# Mutations in a nanobody modelled against a Listeria Rossmann fold protein

The target is a TIGR00730 family Rossmann fold protein from Listeria.

Target sequence: MMKVCVYCGSNPGNSPIYREQTKLLAKALSDKKCDLVYGGGRLGLMGTIANEMLFYKRSVTGVMPSGLFRSELLHHGLTELVEVSTIPERKSEMMRLSDAFIAMPGGYGTFEEISEVLSYAQLGLHQKPIAFFNVNGFYDGFLKWINACIENGFIPSGQDQLFILESDPKQLVEKLFTYQPPKKVNKWQELDSQKNESGA

Starting nanobody, numbered sequentially along the chain: QVQLVESGGALVQPGGSLRLSCAASGFTSPPYAYRWYRQAPGKEREWVAGMRVDDGFTSYEDSVKGRFTISRDDARNTVYLQMNSLKPEDTAVYYCNVLEYRNYWGQGTQVTVSS

The two are predicted to dock like this:
Amino acid sequence: MMKVCVYCGSNPGNSPIYREQTKLLAKALSDKKCDLVYGGGRLGLMGTIANEMLFYKRSVTGVMPSGLFRSELLHHGLTELVEVSTIPERKSEMMRLSDAFIAMPGGYGTFEEISEVLSYAQLGLHQKPIAFFNVNGFYDGFLKWINACIENGFIPSGQDQLFILESDPKQLVEKLFTYQPPKKVNKWQELDSQKNESGA
Amino acid sequence: QVQLVESGGALVQPGGSLRLSCAASGFTSPPYAYRWYRQAPGKEREWVAGMRVDDGFTSYEDSVKGRFTISRDDARNTVYLQMNSLKPEDTAVYYCNVLEYRNYWGQGTQVTVSS
């Protein structure tokens, strides 16, 4: 049983397609008997993914900072609530509880959360699958940015294989189960080279 | 205040039919989904059927597929479970449930299938 962390915001977006695709993602996760870990909110795409997973009888775990959010914004019908003290602890606990990570379309918070997971994977701190749900090309710009990073030497060649970019929800979920992390045998060599050159 | 009141439970013979009702009140907006659960003596409560409100999609536990039908009457704010071809193993207390940002439960209605 795979626990999948889904990062998404409280906004539903400006088109019904985001809600529709969220429901299809939940169906795909449920068909693969995945359980959900998420931020615990009841609004927007957060509420949609939680309610869909509960509808399909999957376990839904919310990770919430105690006393930091108004009760009316929280989902109180979850399978499990994990309370933490701070927003950094919320992110850390969501990562610890999960076997895989999906970013839904979203804003700064969603991007910050998935980027931290991606950064940890680059450092070799975990080998878990990371996916961007590319609804209507929502993350095409991110792929362009990654390619620019590789082209200009800020990310090693091949590091774009750390994540899955997929528009079809069924294919996205299947790829979580077949994911093979890229080789990273040279990570310590890279750090040693930078240290010797910079003297820092 | 949200309230769910089940009715229609009875003693029936194997092969018989029953229709359970769940009167829902106190909602200010449509909930996300309606569900039926059941609990046999000495067993955990188990999901039986569900209906998503926005598109009417229904789903059933394998042992009741083709025999049970969940439906809703919007005018009466009532959810139904039509149970056909009843078997002794369907004997349980049946609960109505509303899925929203909280779970709301009724008190249950007893269905007994006995020859």

All structures and changes in binding described here are computational predictions, not laboratory measurements.

## 1. D55S and E100S

The first candidate combines D55S in CDR2 with E100S in CDR3, and is computed to be unfavorable relative to the starting design, which serves as the baseline. Originally, binder D55 only grazes target K23, while the backbone of binder E100 forms a hydrogen bond with target H75. Serine removes a negative charge at each site but could still make a backbone bond, so these contacts offer no clear explanation. The candidate cannot be placed reliably on the target, and neither mutation is kept.

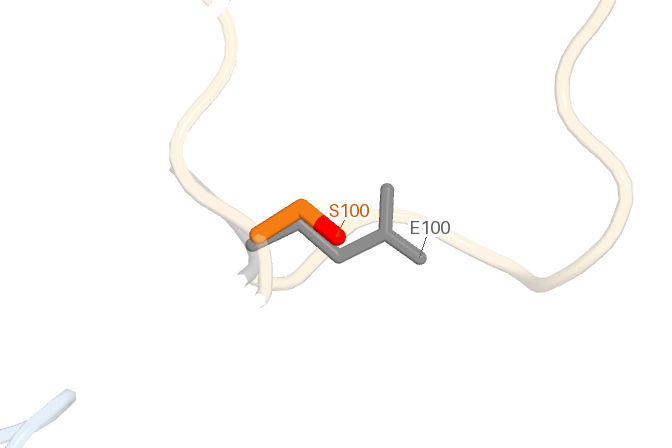
The E100S site has no target residue near enough to draw; close-ups show the old side chain in gray, the new one in orange and target residues in blue. The close-ups each come from a single predicted structure, whose polar contacts are dashed; a bond that most other predictions lack is treated as absent in the text.

## 2. M51S and Y101F

Pairing M51S in CDR2 with Y101F in CDR3 has a negative predicted effect. In the baseline, binder M51 makes only marginal contact with target F55. Binder Y101 rests against target R42, and its backbone bonds to the target loop formed by H75, H76 and G77.

Phenylalanine retains both the ring and the backbone groups, whereas serine removes most of a hydrophobic side chain that may support CDR2. The candidate yields no dependable pose in which to examine either change, and the baseline stands.

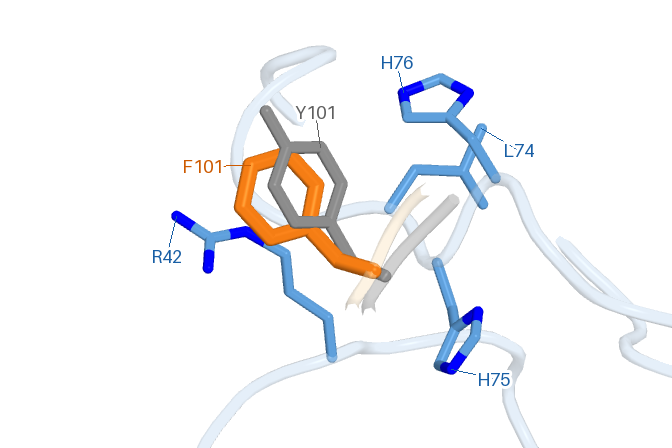
Y101F is shown with target R42, L74, H75 and H76.

## 3. S59Q

The single CDR2 mutation S59Q is computed to be favorable. Serine makes no consistent contact with the target, but glutamine reaches F55 and Y56 on a target helix. Its extra length probably lets it cover more of this aromatic surface while presenting a polar, uncharged tip. Q59 is carried into the new baseline.

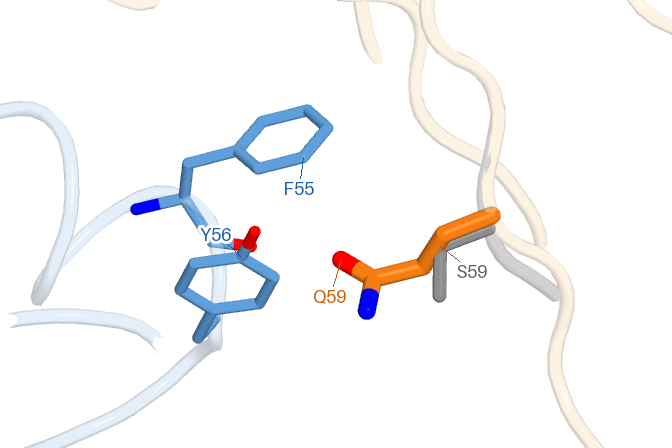
S59Q is shown with target F55 and Y56.

## 4. G50L and D54N

For G50L together with D54N, both in CDR2, the predicted effect is strongly negative. Binder G50 lies at the very edge of contact with target F55, where a leucine may not fit. Binder D54 forms salt bridges with target R19 and K23, which the similarly sized but neutral asparagine cannot reproduce. Crowding, loss of charge pairing, or both could explain why no trustworthy complex emerges. The pair is discarded.

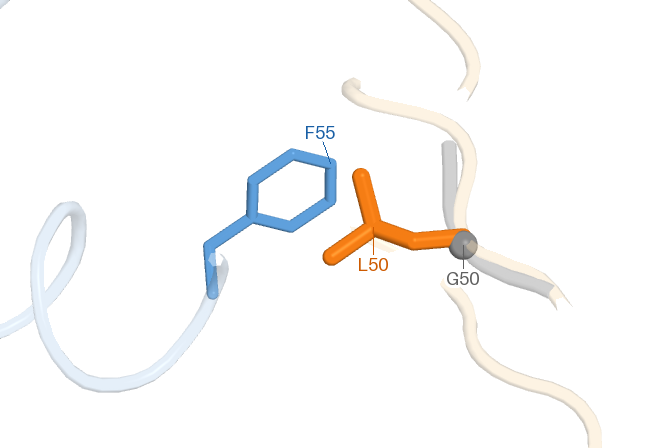
G50L is shown near target F55, with the candidate superimposed on the baseline pose.

## 5. R102Y

R102Y, in CDR3, has a positive predicted effect. The arginine only brushes target H76 and G77, whereas the tyrosine lies against G77. Glycine leaves its backbone exposed, a surface that plausibly suits a flat ring better than a flexible, charged side chain.

Neighboring contacts also shift. Binder L99 gains contact with target N51, and binder E100 gains a backbone hydrogen bond to target G77. Binder Y101 loses its contact with target R42 and its backbone bonds to H76 and G77. The benefit may therefore reflect a resettling of CDR3 as well as the ring itself. Y102 joins the baseline.

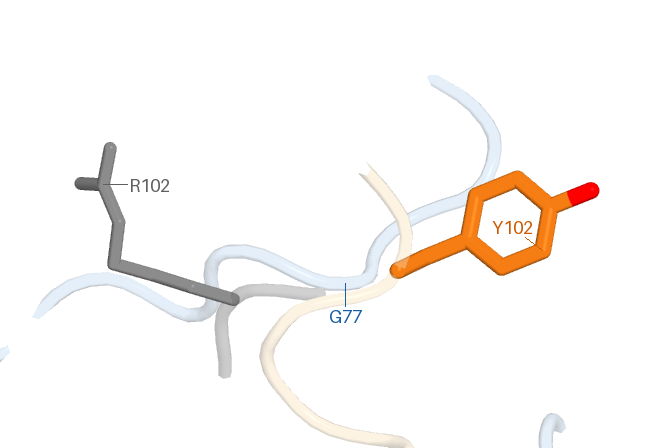
R102Y is shown beside target G77, with the previous binder superimposed on the new pose.

## 6. D54E and F57Y

The CDR2 mutations D54E and F57Y are together computed to be neutral. Glutamate preserves the salt bridges that aspartate makes with target R19 and K23, and tyrosine leans on target F55 as phenylalanine does. Nearby, binder R52 is no longer close to the like charge of target K23, but it also loses its packing against target E52. Both mutations conserve the chemistry of their sites, which fits the lack of change. The baseline is retained.

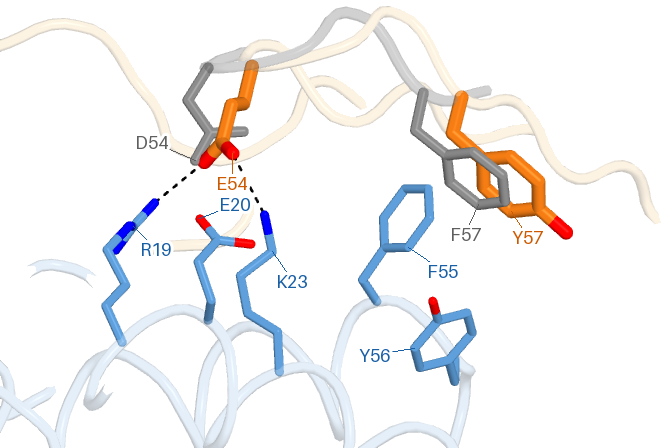
D54E and F57Y are shown with target R19, E20, K23, F55 and Y56.

## 7. D54N and L99M

Combining D54N in CDR2 with L99M in CDR3 is computed to be highly unfavorable. Asparagine again forfeits the salt bridges to target R19 and K23. Binder L99 sits against N51, L54 and F55 of the target helix, and methionine, though also hydrophobic, is unbranched and more flexible, so it may fill that site less snugly. No credible pose is obtained, and the loss cannot be assigned to either mutation alone. Neither is carried forward.

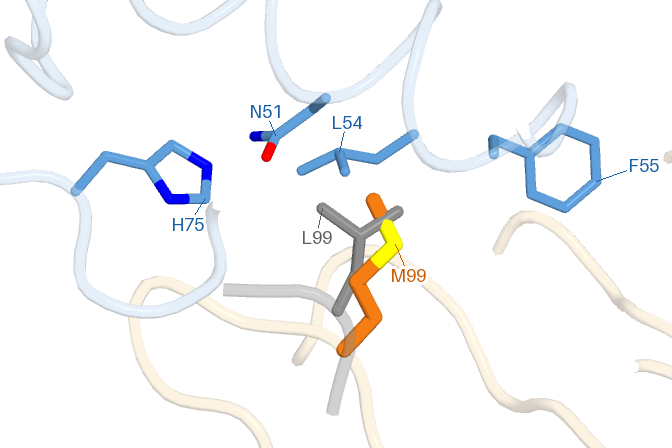
L99M is shown with target N51, L54, F55 and H75.

## 8. A33V and R52Y

A large negative effect is predicted for A33V in CDR1 with R52Y in CDR2. Binder A33 already touches target F55, so the branched valine may crowd that ring. Binder R52 contacts target F55 and forms a salt bridge with target E52, although it also lies near the positive K23. Tyrosine would remove that repulsion at the price of the salt bridge. Either mutation could account for the uncertain placement of this candidate, and the baseline keeps A33 and R52.

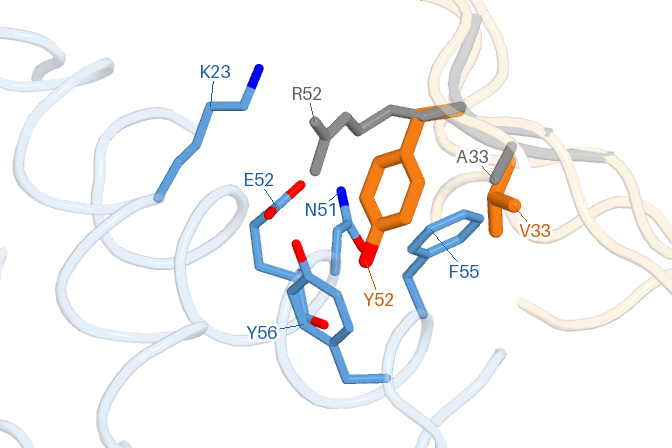
R52Y and A33V are shown with target K23, N51, E52, F55 and Y56, with the candidate superimposed on the baseline pose.

## 9. Y32I and D54S

The candidate carrying Y32I in CDR1 and D54S in CDR2 is computed to be very unfavorable. The ring of binder Y32 covers target N51 and E52, and the residue also hydrogen bonds to E52. Isoleucine offers neither a flat face nor a polar group. Serine at binder position 54 gives up the salt bridges to target R19 and K23 and is probably too short to replace them with other contacts. With both loops altered, the binder has no well-defined pose, and the mutations are dropped.

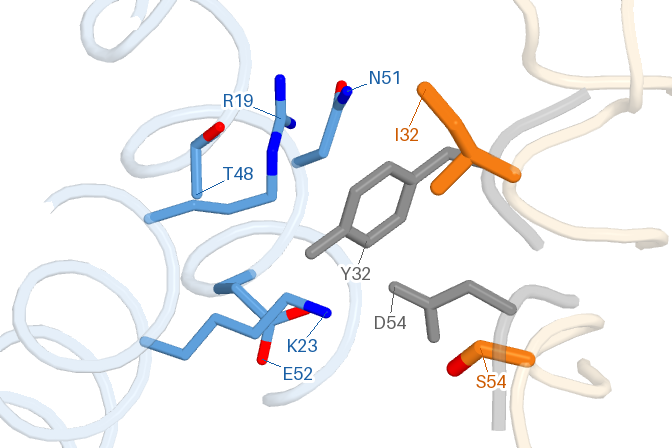
Y32I and D54S are shown with target R19, K23, T48, N51 and E52.

## 10. D54E and Y101N

With D54E in CDR2 and Y101N in CDR3, the predicted effect is negligible. Glutamate once more maintains the salt bridges to target R19 and K23. Binder Y101 touches target H76 in the baseline, while N101 contacts target R42 and bonds through its backbone to H76 and G77.

Binder Y102 moves from target G77 to H76, and binder N103 gains a hydrogen bond to the G77 backbone. In exchange, binder L99 loses target N51 and binder E100 loses its backbone bond to G77. CDR3 seems to trade one arrangement for a comparable one, suggesting that position 101 can work without a ring. The baseline does not change.

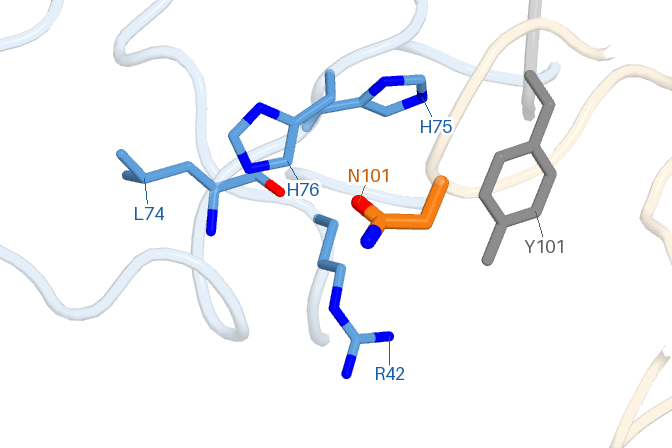
Y101N is shown with target R42, L74, H75 and H76, with the previous binder superimposed on the new pose.

## 11. G50L

On its own, G50L is computed to be strongly unfavorable. The binder's glycine makes only glancing contact with target F55, yet leucine in its place leaves the complex without a reliable pose. The likely inference is that the absence of a side chain leaves room for F55 or for the binder residues around it. This mutation could suffice to explain candidate 4, which therefore says little about D54N. G50 stays.

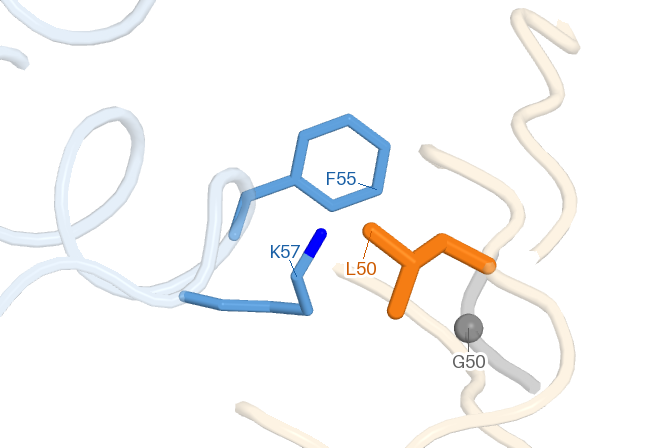
G50L is shown with target F55 and K57.

## 12. R52G

The predicted effect of R52G in CDR2 is large and negative. Glycine eliminates the salt bridge to target E52 and the packing against E52 and F55, and it may loosen the loop. No convincing complex remains. Together with candidate 8, this suggests that the arginine's contacts outweigh any repulsion from target K23. The baseline keeps R52.

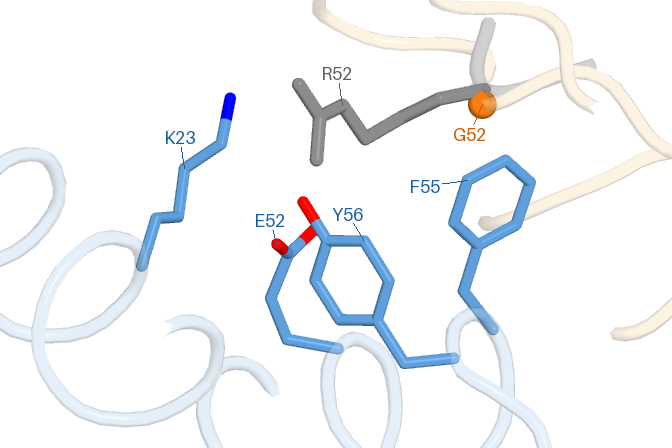
R52G is shown with target K23, E52, F55 and Y56, with the candidate superimposed on the baseline pose.

## 13. D54Y and E100D

D54Y in CDR2 and E100D in CDR3 are together computed to be highly favorable. Binder position 54 loses its salt bridges to target R19 and K23, but the tyrosine lies against target K23 and E52 and hydrogen bonds to E52. Negative charge is thus dispensable here, perhaps because a large ring supplies contacts that asparagine and serine cannot. Binder R52 leaves the vicinity of target K23 and stops packing against E52.

In CDR3, the backbone bonds from binder E100 to target H76 and G77 give way to faint contacts between D100 and target N51, H75 and G77. Binder Y101 regains target R42 and its backbone bond to H76, binder Y102 gains contact with H76, and binder L99 loses target N51. Since both loops change, the gain cannot be credited to one mutation. Both enter the baseline.

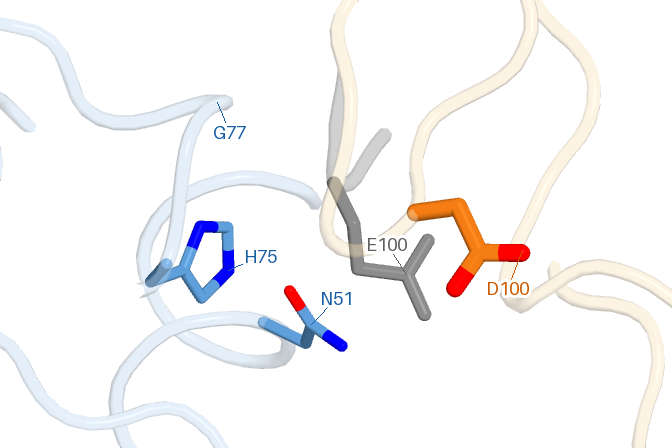
E100D is shown with target N51, H75 and G77.

## 14. Y32F and Y101F

A positive effect is predicted for Y32F in CDR1 combined with Y101F in CDR3. Binder F32 lacks the tyrosine's hydrogen bond to target E52, but keeps contact with N51 and E52 and adds F55. Binder F101 retains target R42, H75 and the backbone bond to H76, while adding contact with N51 and a backbone bond to G77.

Removing the hydroxyl groups may let the rings settle closer to the target helix, although their separate contributions are unresolved. Y101F also appears in candidate 2, so the loss there probably reflects M51S or the different sequence background. Both phenylalanines are carried forward.

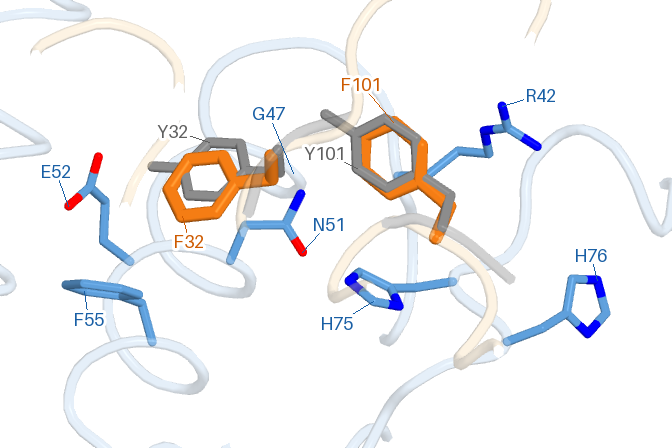
Y101F and Y32F are shown with target R42, G47, N51, E52, F55, H75 and H76.

## 15. F32L and F101W

Introducing F32L in CDR1 and F101W in CDR3 is computed to be severely unfavorable. Leucine removes the ring that spans target N51, E52 and F55, echoing the isoleucine of candidate 9. Tryptophan may be too bulky for the space among target R42, N51 and H75, and could displace the backbone from H76 and G77. Both explanations are tentative, because the mutations occur together and give no dependable pose. The baseline is unchanged.

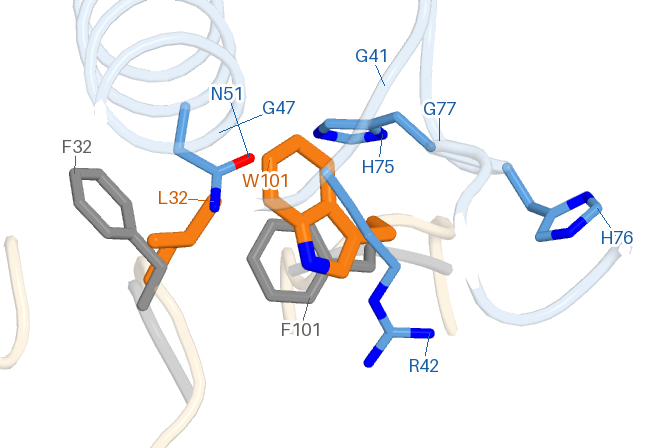
F101W and F32L are shown with target residues including R42, N51, H75, H76 and G77, with the candidate superimposed on the baseline pose.

## The resulting design and the preferences of the target

The best design is candidate 14, which carries Y32F, D54Y, S59Q, E100D, Y101F and R102Y. Its interface is modelled with confidence, and its predicted binding is much better than that of the starting nanobody.

Final sequence: QVQLVESGGALVQPGGSLRLSCAASGFTSPPFAYRWYRQAPGKEREWVAGMRVYDGFTQYEDSVKGRFTISRDDARNTVYLQMNSLKPEDTAVYYCNVLDFYNYWGQGTQVTVSS

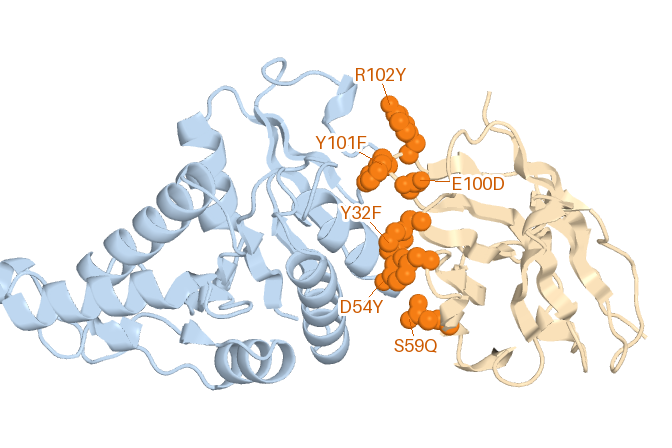
The final complex is shown with the target in pale blue, the binder in pale orange and the mutated side chains as orange spheres.

The predictions favor a binder that surrounds target F55 with close-fitting side chains. Binder F32, A33, R52, F57, Q59 and L99 all contact it, while framework W47 meets target K57 alongside. The favored pattern is an aromatic ring at binder positions 32 and 57, a small residue at 33, the longer glutamine over serine at 59, and leucine at 99. Target E52 is best served by a salt bridge from binder R52, accompanied by the ring and hydrogen bond of binder Y54. An acidic residue at position 54 is a workable alternative that pairs with target R19 and K23.

At the target loop from H75 to G77, the predictions favor backbone hydrogen bonding from CDR3, with phenylalanine at binder position 101 and tyrosine at 102, preceded in the best design by aspartate at 100.

The clearest changes to avoid are bulk at binder G50 and removal of the R52 side chain. On the weaker evidence of paired mutations, the predictions also disfavor aliphatic residues at binder position 32, small neutral residues at 54 and tryptophan at 101.